A tryptophan in a short helical stretch sits at the heart of this site on the target, a bacterial methylated-DNA-protein-cysteine methyltransferase-like protein. The binder is a nanobody (VHH) of 121 residues. All structures and rankings here are computed estimates of how good the interface is, with no experiment behind them.

Target sequence: MTNDTSFYENVYKIVRQIPKGSVATYGLIAHWLGSQRASRAVGWALRAAPSGIPAHRVVKKDGTLAHAGVFGGEDFQRGWLEKEGVTFDQEGKVNMEHHVWPGPDDG

Starting nanobody: QVQLQESGGGLVQPGGSLRLSCAASGRLSSNYVASWFRQAPGKEREFVATALWSDGDTFYADSVQGRFTVSRDNAKNTVYLQMNSLKPEDTAVYYCAITQLVSGGTLKRYWGQGTQVTVSS

Folding the sequences together gives this model.
């Protein structure tokens, strides 16, 4: 259901919850929404994200940054993440073991 | 609504192994994400490991990488933490958590009550 307005809205609701200094993966978001096979659809939703959605906090499973068309380039996304305290390895990938967000901290 | 019960904790010597289990019941989504946390006395609760699903999407804290393995059995709704090469620094209460959608894009996390792991000679 790749064109459903509710799918896009649900992606944005999840992404808004990612705190500064943390990242989620496309697959994680897709999995919560019903299928890890929907990772590409999550990507399209984030490409269309309204102002204020922290789409820059979503990365690939291995910590690779989004395709250049999403943020005007990987360097731009990296700059945003570094300002939030996210660290990167020598290959330019997010140190996922330090920054992966496993969901909201809710008691 | 959702209930988590950890088991498998206990007293073990340094270098030993333990396997923790977390049995989940109640209103479970087929798409929940499972995680382990721990809290040592006088410290904040810290992330240990997460298992997204069975095909290798796992993440570990640096302090346990290579020694601990998280897995899950979806048929039994049970999450495991295999702990090898245990050190005194691993002494903590270990908590299981799951995170799932409860409506639309709203996520909720549920916590178990914890199981004590003590690594001491």
């Amino acid at each position: 259901m790749t064109n459903d307005t509710s799918f896009y809205e649900n992606v944005y609701k999840i992404v808004r919850q990612i705190p500064k200094g943390s990242v989620a993966t496309y697959g994680l978001i897709a999995h919560w929404l019903g299928s890890q096979r929907a990772s590409r659809a999550v990507g399209w939703a984030l490409r269309a994200a309204p102002s204020g959605i922290p789409a820059h906090r979503v990365v690939k499973k291995d910590g690779t940054l989004a395709h250049a068309g999403v943020f005007g380039g990987e360097d731009f996304q990296r700059g945003w993440l570094e300002k939030e305290g996210v660290t990167f390895d020598q290959e330019g990938k997010v140190n996922m073991e330090h920054h992966v967000w496993p969901g909201p901290d809710d008691g | 609504q959702v209930q988590l019960q950890e088991s498998g904790g206990g007293l073990v010597q340094p270098g030993g192994s333990l396997r923790l289990s977390c049995a989940a019941s109640g209103r479970l989504s087929s798409n929940y994400v499972a995680s382990w946390f721990r809290q040592a006395p006088g410290k904040e609760r810290e992330f240990v490991a997460t298992a997204l699903w069975s095909d290798g999407d796992t993440f570990y804290a640096d302090s346990v990488q290579g020694r601990f393995t998280v897995s899950r059995d979806n048929a039994k709704n049970t999450v495991y933490l295999q702990m090898n090469s245990l050190k005194p620094e691993d002494t903590a209460v270990y908590y299981c958590a799951i995170t799932q959608l409860v409506s639309g894009g709203t996520l909720k996390r549920y916590w178990g009550q914890g199981t004590q792991v003590t690594v001491s000679s």

Numbering runs sequentially along each chain and follows no antibody scheme. The tryptophan is target W32, initially surrounded by binder V33 from CDR1 and T99, L101 and L107 from CDR3. CDR2 reaches target L28, H31, Q36 and K61, while the framework meets the target's C-terminal region. Each trial mutates the best design so far, called the reference, and is compared with it.

Trial 1, Y32T in CDR1, ranks lower than the starting design. Binder Y32 hydrogen-bonds to target H31 through its backbone, which threonine could also do, yet the variant cannot be placed reliably on the target. The aromatic ring may help hold the loop in shape.

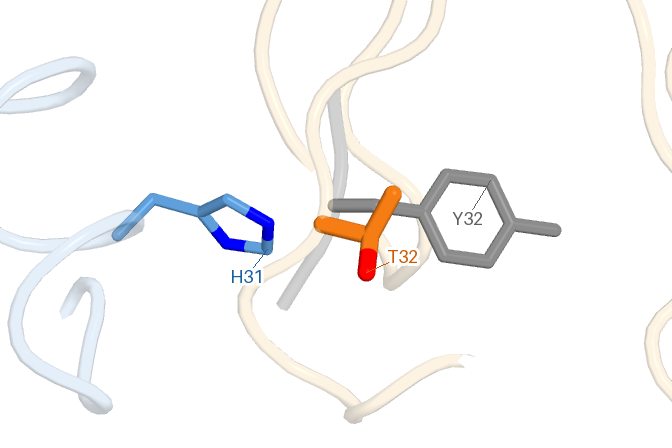
Binder Y32T beside target H31, with the old side chain in gray, the new one in orange and target residues in blue. In every panel, a dashed line is a polar contact in that particular model; the text follows the consensus of the predictions, so the two can differ.

Trial 2 makes R109A in CDR3, and the predicted effect is positive. The arginine hydrogen-bonds to the backbone of target P102 and lies against G103; alanine gives up that bond and rests on target G103 and P104. The framework contacts also change, with binder F37 taking over target P102 as binder F47 moves to target E97 and V100. A small side chain may let this target loop settle more comfortably. R109A is carried forward.

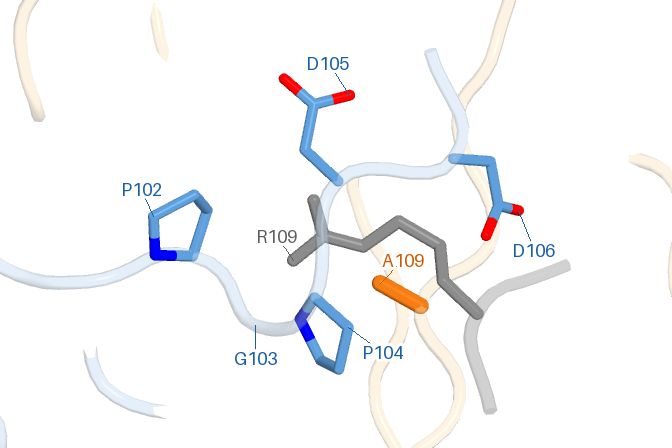
Binder R109A with the target segment from P102 to D106.

In trial 3, N31T+A109E comes out far behind in the prediction. In the reference, the backbone of binder N31 in CDR1 bonds to target H31, and binder A109 touches target G103 and P104. The variant has no dependable binding geometry. Glutamate might be repelled by nearby target D105 and D106, but the two mutations cannot be judged separately.

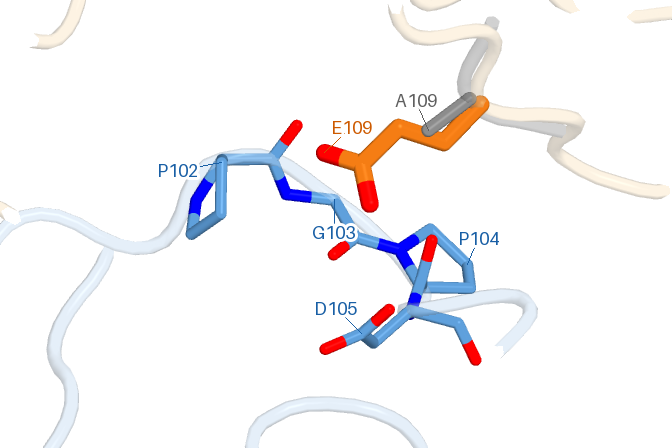
Binder A109E, overlaid on the reference pose, with target P102, G103, P104 and D105.

Trial 4, G105L in CDR3, is predicted to bind much more tightly. Glycine only grazes the target helix carrying N10, K13, I14 and Q17. Leucine lies against target N10 and K13, and its backbone bonds to Q17. Covering this helix with a nonpolar side chain plausibly outweighs the losses elsewhere, which include the salt bridge from binder D57 to target K61. The reference becomes G105L+R109A.

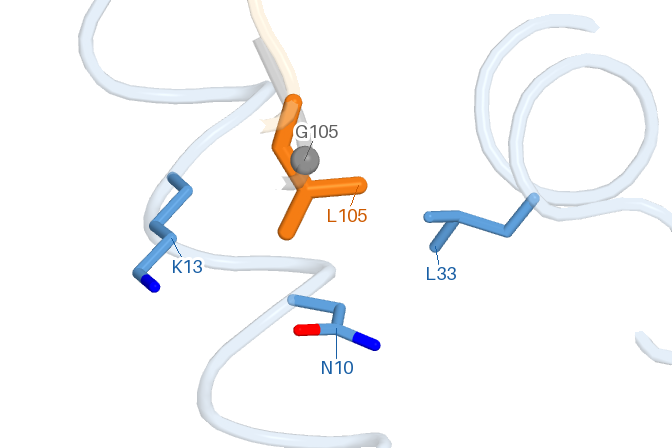
Binder G105L with target N10, K13 and L33.

Trial 5 introduces N31D, which the calculation strongly disfavors. Aspartate keeps the backbone bond to target H31 and the contact with G34, but loses asparagine's contact with target W32. Because the two side chains are nearly the same shape, the cost may come from placing a charge, with no amide to donate a hydrogen bond, at the end of the target helix.

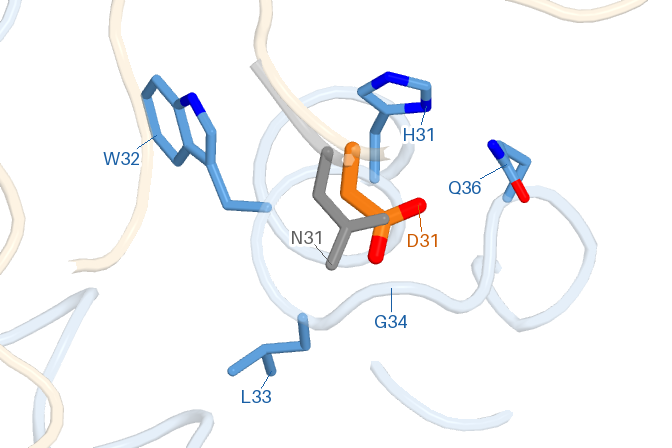
Binder N31D near target H31, W32, L33, G34 and Q36.

With D57E in CDR2, trial 6 ranks much lower. The reference aspartate merely brushes target Q36, whereas the longer glutamate hydrogen-bonds to target T25 and leans on K61. Meanwhile binder V33 loses target H31, and binder F47 loses its backbone bond with target E97. The added reach may come at the expense of the fit elsewhere.

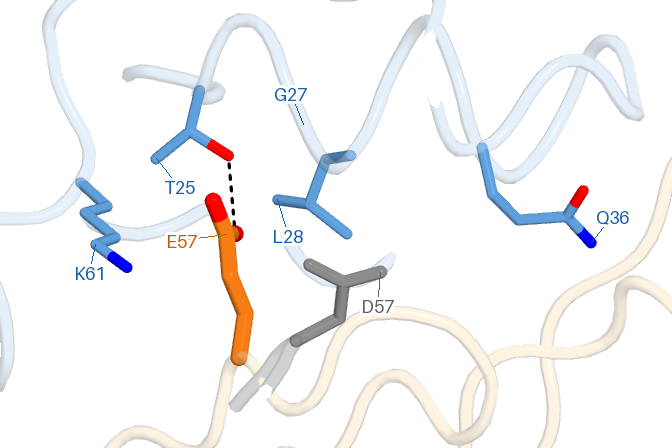
Binder D57E among target T25, G27, L28, Q36 and K61.

Trial 7 combines Y32R+L107G, with a strongly negative predicted effect. Arginine preserves the backbone bond to target H31. In CDR3, binder L107 nestles against target W32, W101 and P104, while glycine instead makes backbone hydrogen bonds to target D106, and the nanobody shifts position. Lost hydrophobic packing is a likely cost, though Y32R may contribute.

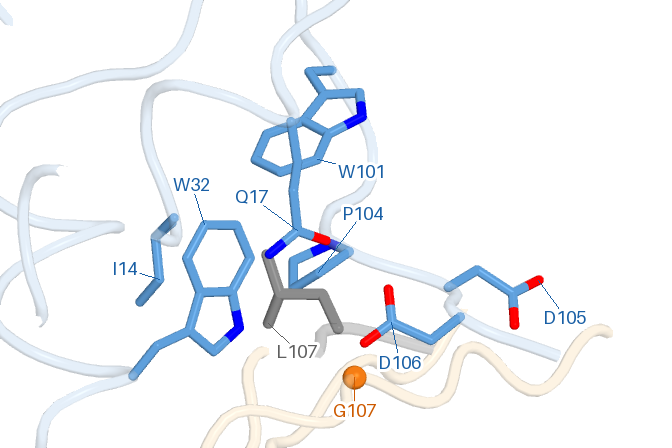
Binder L107G with target W32, W101, P104, D106 and their neighbors.

In trial 8, N31K+A109S is predicted to bind more weakly. Lysine retains the backbone bond to target H31 and adds a bond to the backbone of G34, but no longer touches target W32. Serine exchanges contact with target G103 for a hydrogen bond to the P104 backbone. These new polar contacts bring no net benefit, and either mutation could be responsible.

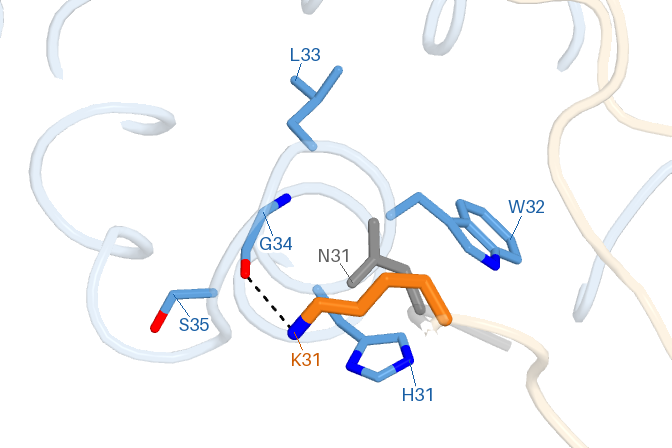
Binder N31K beside the target segment from H31 to S35.

Trial 9, D57I+L101N, is heavily disfavored by the calculation. Binder position 57 trades a faint contact with target Q36 for an equally faint one with K61. In CDR3, binder L101 sits against target I14 and W32, whereas asparagine hardly reaches W32. A polar amide may suit that greasy patch poorly, but its effect is not isolated here.

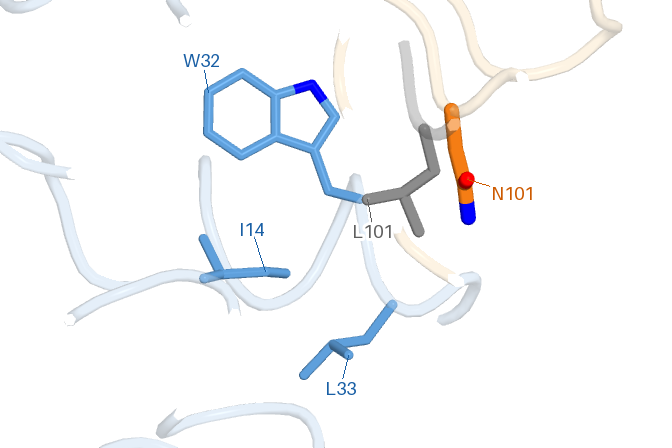
Binder L101N with target I14, W32 and L33.

Trial 10 places K108Y in CDR3 and falls far behind in the prediction. Lysine makes only glancing contact with target P104 and D106, and tyrosine skims P104 alone. Removing a positive charge near the target's acidic tail could matter, but such slight contacts do not explain so large a drop.

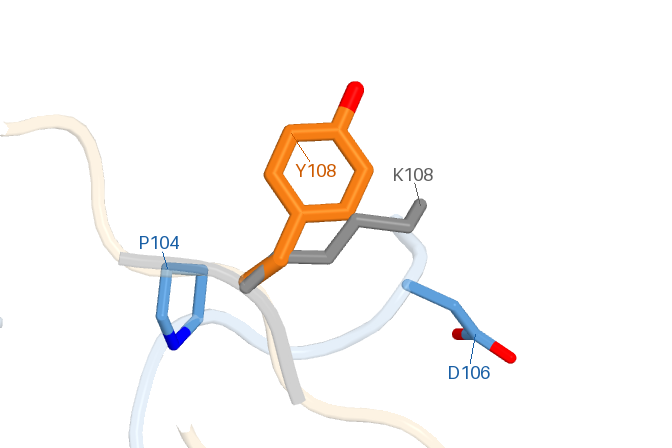
Binder K108Y next to target P104 and D106.

Trial 11, L101P+T106S in CDR3, ranks higher. Proline stays on target W32 while giving up leucine's contact with I14. Serine lightly touches target Q17, where threonine has no steady partner. Elsewhere, binder N31 gains contact with target H31 and a bond to the W32 backbone, and binder L52 reaches target G27. Proline may stiffen the loop in a useful shape, although neither mutation can be credited alone. Both join G105L+R109A in the reference.

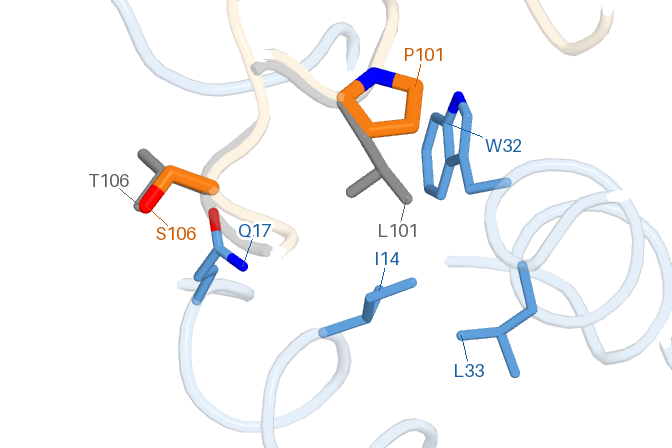
Binder L101P+T106S with target I14, Q17, W32 and L33.

For trial 12, T99R in CDR3, the predicted effect is sharply negative. Threonine links two parts of the site: it touches target W32, bonds to it through the binder backbone, and also hydrogen-bonds to the backbone of target P102. With arginine, the prediction finds no convincing arrangement of the complex. The long, charged side chain is probably too large for this space.

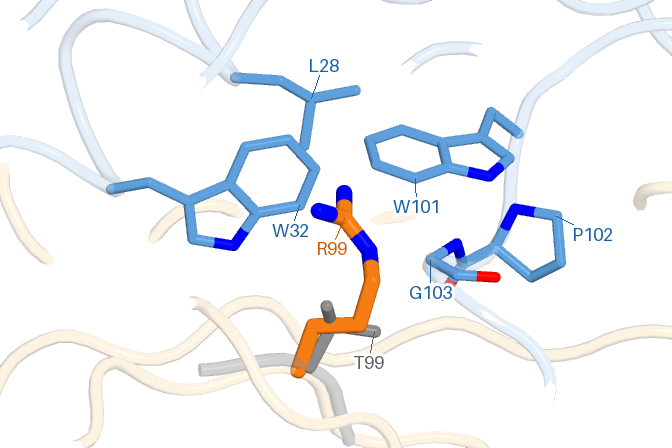
Binder T99R, overlaid on the reference pose, with target L28, W32, W101, P102 and G103.

Trial 13 pairs T58Q+T99Y and is predicted to bind far more weakly. Glutamine in CDR2 loses threonine's marginal contact with target K61. Tyrosine spreads across target W32, P102, G103 and P104 but lacks the hydrogen bonds of binder T99, and binder V33 comes away from target L28 and H31. As with T99R, excess bulk is a reasonable suspect, though T58Q may share the blame.

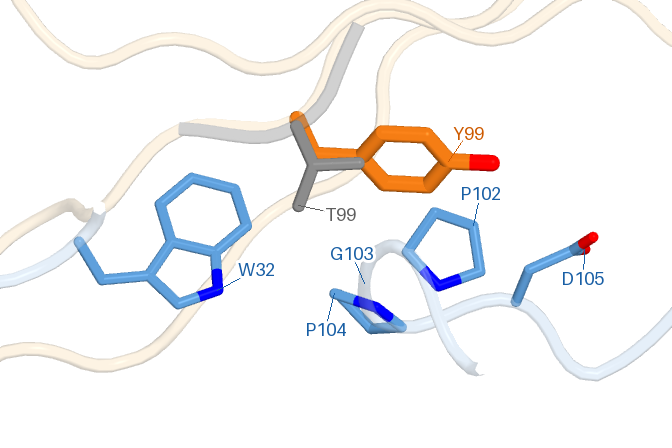
Binder T99Y with target W32 and the segment from P102 to D105.

In trial 14, D57N comes out behind in the prediction. In the current reference, binder D57 again lies against target K61 and forms a salt bridge with it. Asparagine has a similar size but no charge, and only brushes target Q36 and K61. Loss of the ion pair is the simplest interpretation.

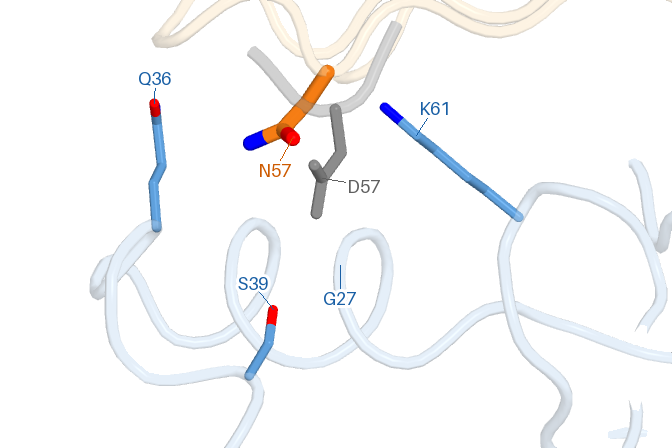
Binder D57N near target G27, Q36, S39 and K61.

Trial 15, D57H+L107G, ranks far below the reference. It removes both the aspartate that pairs with target K61 and the leucine that sits against target W32, W101 and P104. The modelled placement is too uncertain to read new contacts from, and either loss could account for the result.

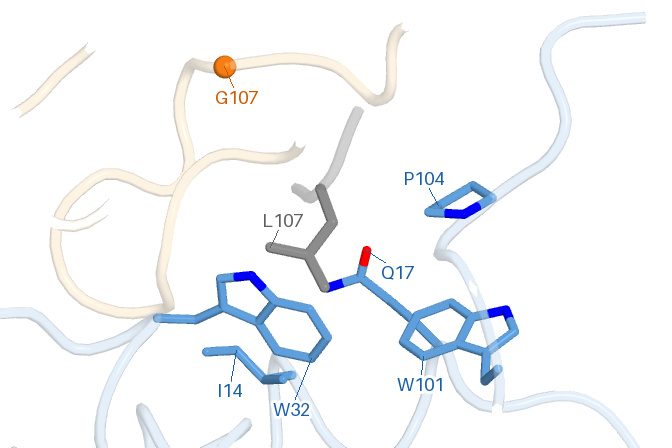
Binder L107G, overlaid on the reference pose, with target I14, Q17, W32, W101 and P104.

Trial 16 makes L107F alone, and the calculation strongly disfavors it. Leucine fits among target W32, W101 and P104 while its backbone bonds to target Q17. Phenylalanine is also hydrophobic, yet yields no trustworthy complex. This suggests that shape matters here, with a rigid ring unable to stand in for the branched chain.

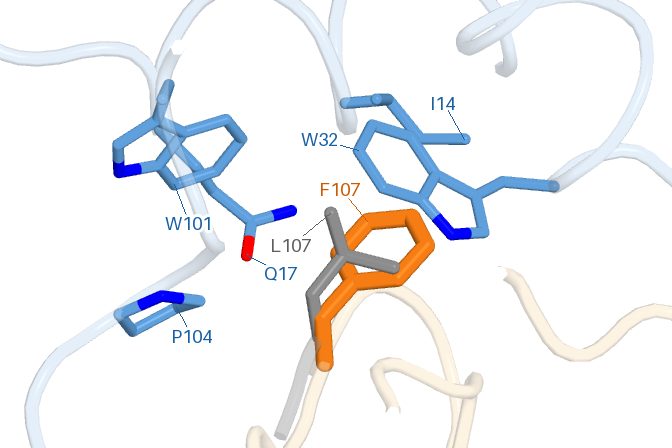
Binder L107F, overlaid on the reference pose, among target I14, Q17, W32, W101 and P104.

The best design overall comes from trial 11. It carries L101P+G105L+T106S+R109A, has a confidently modelled interface, and is predicted to bind much more tightly than the starting nanobody.

Final sequence: QVQLQESGGGLVQPGGSLRLSCAASGRLSSNYVASWFRQAPGKEREFVATALWSDGDTFYADSVQGRFTVSRDNAKNTVYLQMNSLKPEDTAVYYCAITQPVSGLSLKAYWGQGTQVTVSS

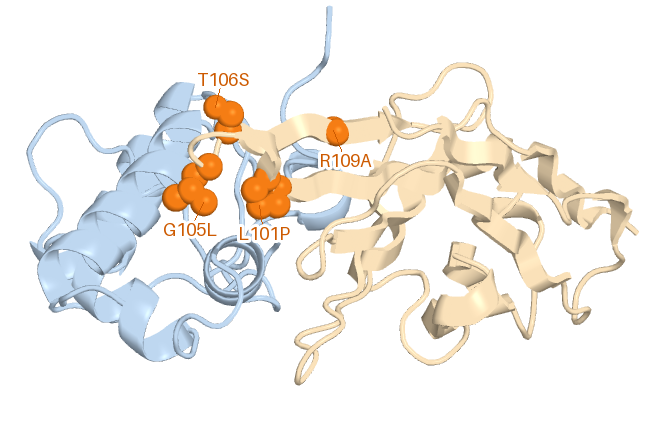
The whole final complex, with the target in pale blue, the binder in pale orange and side chains that differ from the start as orange spheres.

The predictions favor a binder that encloses target W32 with small or aliphatic side chains: V33, T99, P101 and L107. Binder position 99 suits a compact hydrogen-bonding residue, and 107 suits leucine. Proline at 101 is supported only together with serine at 106. The clearest gain comes from leucine at binder 105, which covers target N10 and K13, while alanine at binder 109 is preferred to arginine beside target G103.

Around this core, the calculations favor neutral asparagine at binder 31 and tyrosine at 32, next to target H31. They also favor keeping binder D57 and K108, which in the final model pair with target K61 and D106, respectively. Binder aromatics F37, F47, F59 and W111 supply further packing, much of it between target M96 and P102, although no trial varies them.

The changes to avoid, as predicted, are bulky residues at binder 99, a ring at 107 or 108, and probably glycine at 107, which is only tested alongside other mutations. Even the conservative-looking N31D, D57E and D57N rank lower. An extra hydrogen bond is not enough reason to keep a mutation, since several variants gain one and still fall behind in the prediction.